Scientist: The target is a DUF4240 domain-containing protein from an unclassified Streptomyces, and the binder is a nanobody.

Target sequence: MDTDTFWHLVDTARATDAPLHEALSDLLAAGGTEKILAFHDRFDRLDTAIGRWDIWAAAYLIGGGCSDDRFMDFKAGLIALGQAWYKRAAHCPDSLAEHPDIRHALATGIEEAVFYEEMGYVAPALYGRITGDEDGFYPALDHYRAQHGETDGPSHDMGEDFDFDDAQEMHRRLPHLAALYLKGMQQ

Starting nanobody: EVQLVESGGRLVRTGGSLRLSCAASGRTDDVSLIGWFRQAPGKEREVVAAIWPRLRLIWHADFVKGRFTISRDNAKNTVYLQMNSLKPEDTAVYYCAANDGFRLKPSEFTYWGQGTQVTVSS

What is the site like?

Colleague: Numbering each chain sequentially, without an antibody scheme, the target's helices present W53, W56, D68 and D69, while a loop supplies M158, D161 and F164. All structures and outcomes here are computed, with no experiment behind them.

Scientist: We start with R54→H in the binder's CDR2, where arginine forms a salt bridge with target D69. Is the predicted binder better or worse?

Colleague: Worse, so the starting design remains the incumbent, our best so far. Histidine only grazes target D68, D69 and M72. Being shorter and mostly neutral, it probably cannot replace the charge pairing.

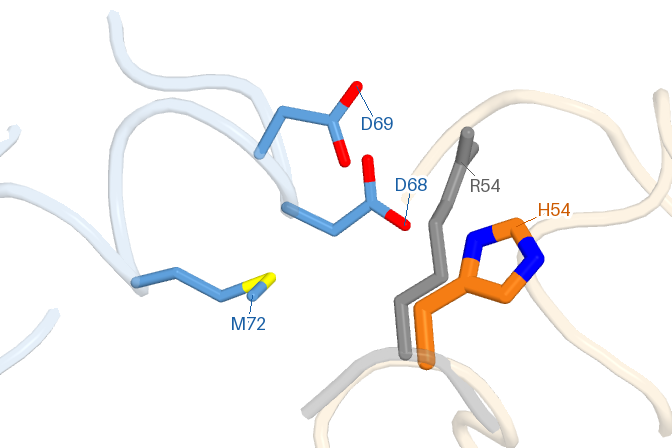
R54→H beside target D68, D69 and M72, with the old side chain gray, the new one orange and target residues blue. These views use one predicted model apiece and draw its polar contacts as dashes; the discussion ignores those that don't recur across predictions.

Scientist: In CDR3, binder F102 rests against target W56, Y60 and F164. Does F102→Y weaken or strengthen binding?

Colleague: It strengthens predicted binding and joins the incumbent. Tyrosine contacts target W53, W56 and F164, and its backbone hydrogen-bonds to W53. It also bonds to the backbone of F164, presumably through its hydroxyl. These gains seem to outweigh hydrogen bonds lost from binder S32 and R103 to target D68 and Y60, respectively.

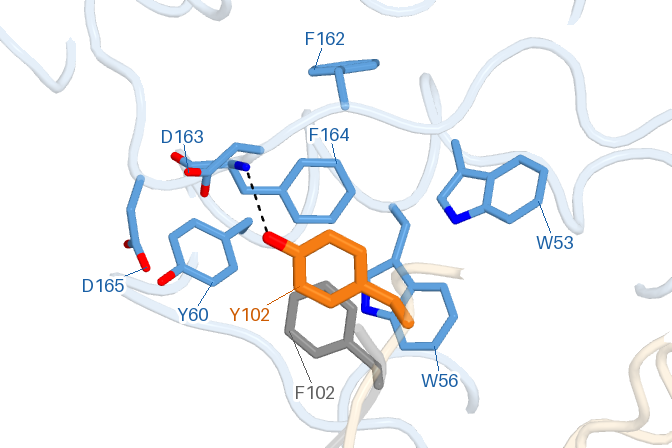
F102→Y with target W53, W56, Y60 and F164.

Scientist: How does Y102→M, replacing that hydrogen-bonded ring, alter recognition?

Colleague: Modelled recognition worsens sharply. Methionine touches target W56, Y60 and F164, but both of tyrosine's hydrogen bonds disappear. Hydrophobic contact alone appears insufficient.

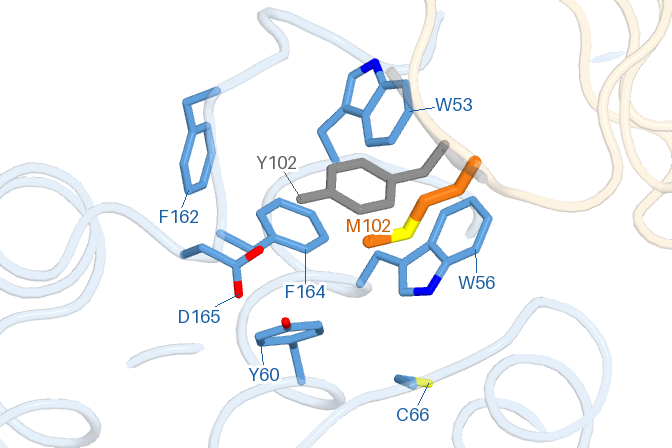
Y102→M with target W53, W56, Y60 and F164.

Scientist: Binder I58 in CDR2 lies against target S155. Is binding stronger or weaker with I58→T?

Colleague: Stronger, by prediction, and the edit carries forward. Threonine only brushes target H156 and M158, so the contacts don't explain the gain.

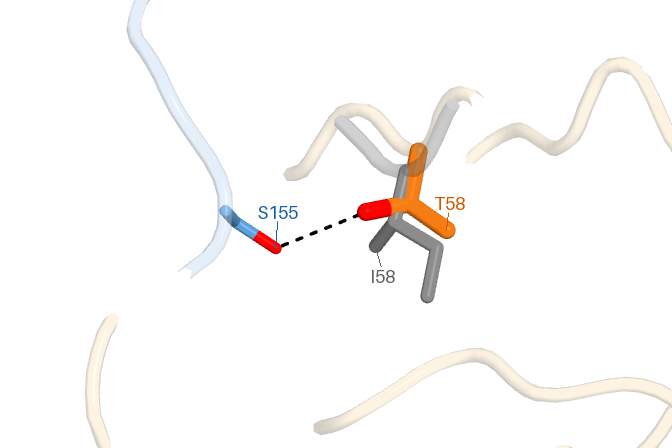
I58→T beside target S155.

Scientist: Binder S32 in CDR1 now sits against target D68. Does S32→G make a better or worse binder?

Colleague: A far worse one computationally, with no reliable placement on the target. Glycine may loosen the loop, but that is conjecture.

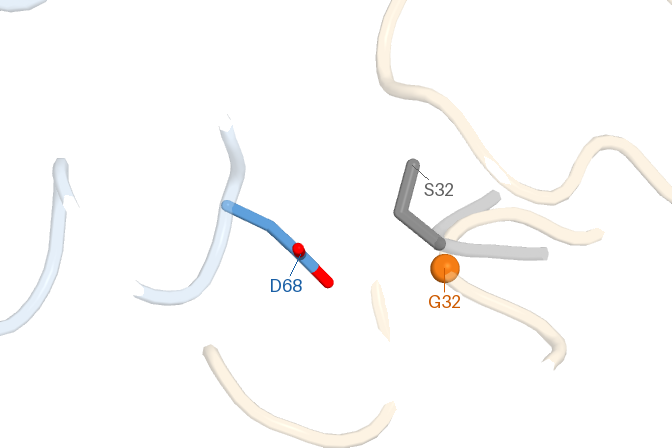
S32→G beside target D68.

Scientist: Binder L57 in CDR2 touches target G51. Does L57→F weaken or strengthen binding?

Colleague: It greatly weakens predicted binding. The ring reaches target T48, G51, K75, H156 and M158, yet binder R56 and R103 lose their respective salt bridges to target D44 and D161. The bulk may disturb how the nanobody sits.

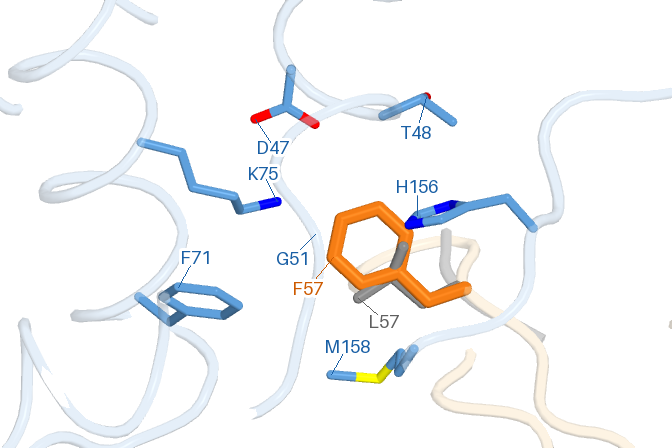
L57→F among target T48, G51, K75, H156 and M158.

Scientist: Back at the binder's serine touching target D68, how does S32→F alter recognition?

Colleague: Predicted recognition is much poorer, and no trustworthy binding arrangement emerges. A large hydrophobic ring probably suits this acidic spot badly.

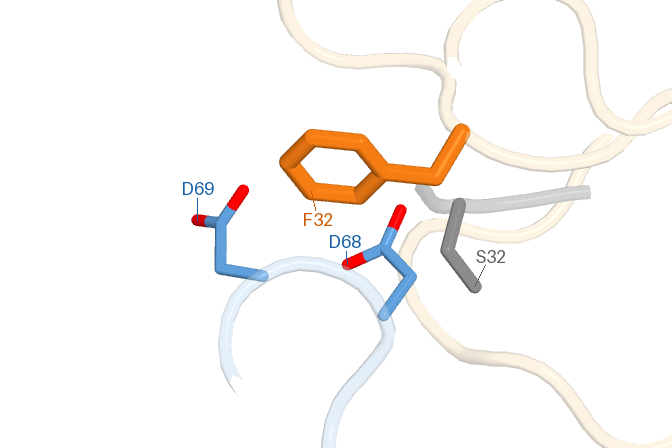
S32→F near target D68 and D69.

Scientist: And with S32→R, putting a positive charge by that same aspartate, is binding stronger or weaker?

Colleague: Much weaker in the model, despite salt bridges to target D68 and D69. Binder W52 loses contact with target W56, and binder Y102 loses its backbone bond to target W53. Accommodating a long side chain seems to cost contacts elsewhere.

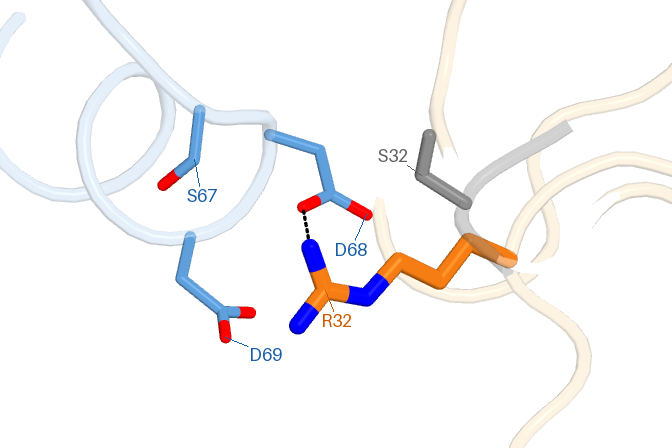
S32→R near target S67, D68 and D69.

Scientist: Binder Y102 lies against target W56 and F164, hydrogen-bonding to W53 and F164. Is the Y102→I variant better or worse?

Colleague: Far worse, as predicted. Isoleucine keeps the packing but neither hydrogen bond, and binder R103 loses its bridge to target D161. Tyrosine may also help position its neighbour.

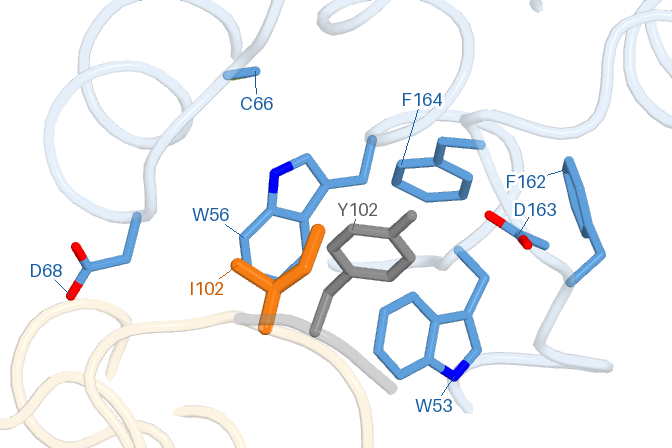
Y102→I with target W53, W56 and F164.

Scientist: Binder R103 in CDR3 pairs with target D161 and leans on F162 and D163. Does R103→E weaken or strengthen binding?

Colleague: It weakens computed binding severely. Glutamate sits near target D165, and binder Y102 loses both hydrogen bonds. Repulsion from the acidic loop is the likely cause.

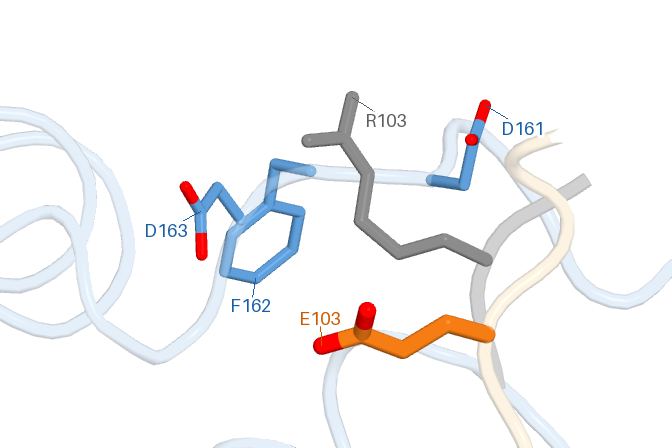
R103→E beside target D161, F162 and D163.

Scientist: How does Y102→T alter recognition, with a small polar residue replacing the ring against target W56 and F164?

Colleague: Modelled recognition deteriorates greatly. Threonine retains only target W56. It has a hydroxyl, but probably lacks the reach to use it as tyrosine does.

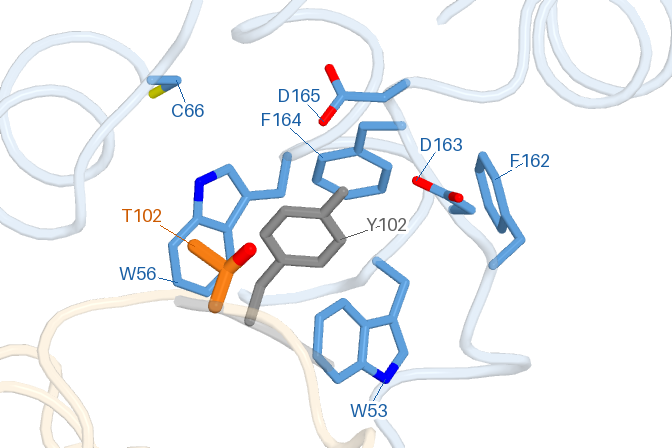
Y102→T with target W53, W56 and F164.

Scientist: This round pairs Y102→S, at that same tyrosine, with L104→F. Binder L104 in CDR3 touches target W53, and its backbone hydrogen-bonds to target D161. Stronger or weaker?

Colleague: Predicted binding is far weaker. The nanobody shifts, serine scarcely reaches target W56 and C66, and phenylalanine keeps W53 without the D161 bond. Losing tyrosine plausibly contributes, though the edits' effects can't be separated.

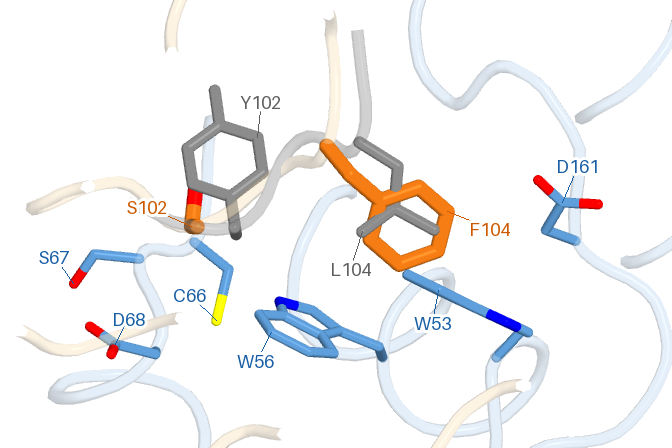
Y102→S and L104→F near target W53, W56, C66 and D161, with the old binder overlaid on the new pose.

Scientist: Binder W52 in CDR2 nestles against target W53, W56 and M158, while binder K105 in CDR3 has no consistent partner. Do W52→F and K105→R together make a better or worse binder?

Colleague: A better one by prediction, and both join the incumbent. Phenylalanine keeps the same partners, and arginine just grazes target D161. The contacts offer little explanation, and neither edit can take the credit alone.

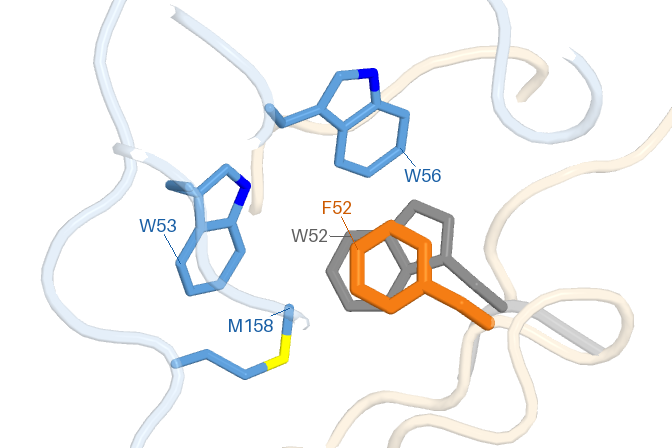
W52→F with target W53, W56 and M158.

Scientist: Binder R54 now pairs with both target D68 and D69. Does R54→F weaken or strengthen binding?

Colleague: It weakens expected binding. Phenylalanine rests on target D68 and M72 without salt bridges. As with histidine, losing the positive charge probably matters.

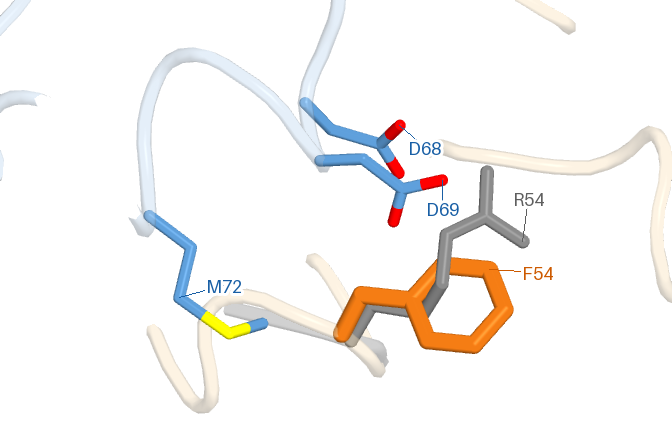
R54→F beside target D68, D69 and M72.

Scientist: Binder S32 still touches target D68, and binder L104 meets target W53 and D161. How do S32→K and L104→H together alter recognition?

Colleague: Predicted recognition suffers heavily. Lysine pairs with target D68, while histidine contacts target W53 and F164 and bonds to the backbone of F162. But the nanobody shifts, its Y102 loses both hydrogen bonds, and its R54 loses the bridge to target D68. This echoes S32→R, although histidine may share the blame.

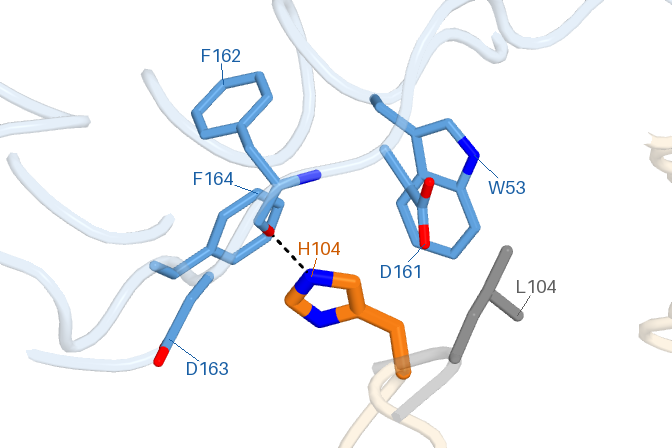
L104→H near target W53, D161, F162 and F164, with the old binder overlaid on the new pose.

Scientist: Binder W59 in CDR2 lies against target W53 and M158. Is binding stronger or weaker with W59→R?

Colleague: Neither; it is predicted to be about equal, so the incumbent stays. Arginine keeps both contacts and hydrogen-bonds to the backbone of target G159, perhaps compensating for the lost ring.

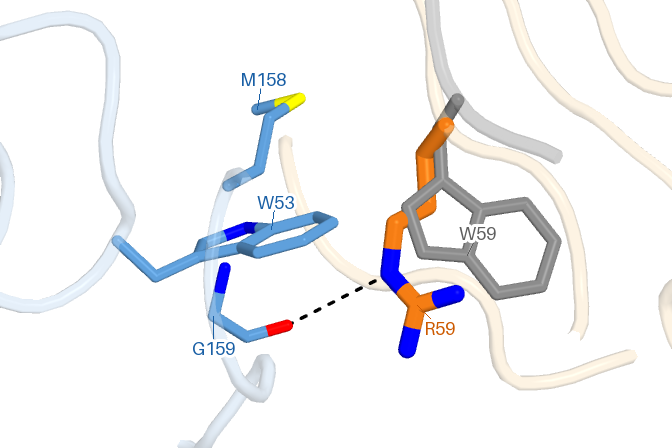
W59→R with target W53, M158 and G159.

Scientist: Which design comes out best overall?

Colleague: The one carrying W52→F, I58→T, F102→Y and K105→R. It is predicted to be far better than the start, with a confidently modelled interface.

Final nanobody: EVQLVESGGRLVRTGGSLRLSCAASGRTDDVSLIGWFRQAPGKEREVVAAIFPRLRLTWHADFVKGRFTISRDNAKNTVYLQMNSLKPEDTAVYYCAANDGYRLRPSEFTYWGQGTQVTVSS

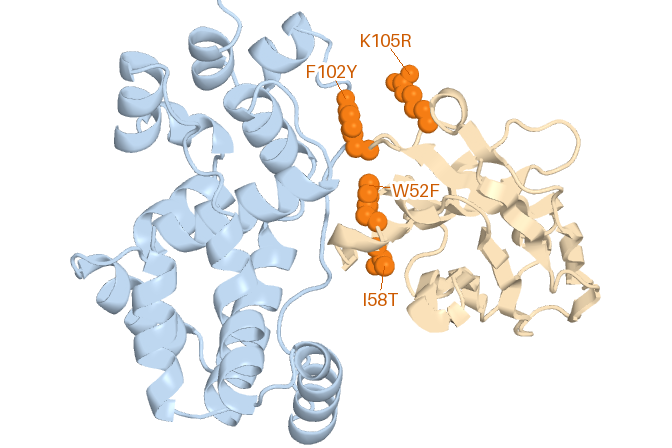
The final complex, with the target pale blue, the binder pale orange and side chains that differ from the start as orange spheres.

Scientist: So what does this target want from a binder?

Colleague: The predictions favor a hydrophobic core flanked by positive charges. Binder F52, L55, W59 and L104 cover the patch around target W53, W56, F71 and M158, with arginine also tolerated at binder position 59. At binder position 102, tyrosine does best of those tried, combining aromatic packing with hydrogen bonds. Around that core, binder R54 pairs with target D68 and D69, binder R56 with target D44, and binder R103 with target D161.

They also favor keeping the binder's serine at 32, leucine at 57 and threonine at 58. Avoid glycine or large residues at 32, phenylalanine at 57, nonaromatic replacements at 102, and removing the charge at 54 or reversing it at 103. In these models, a new local contact often fails to pay when established ones are lost with it.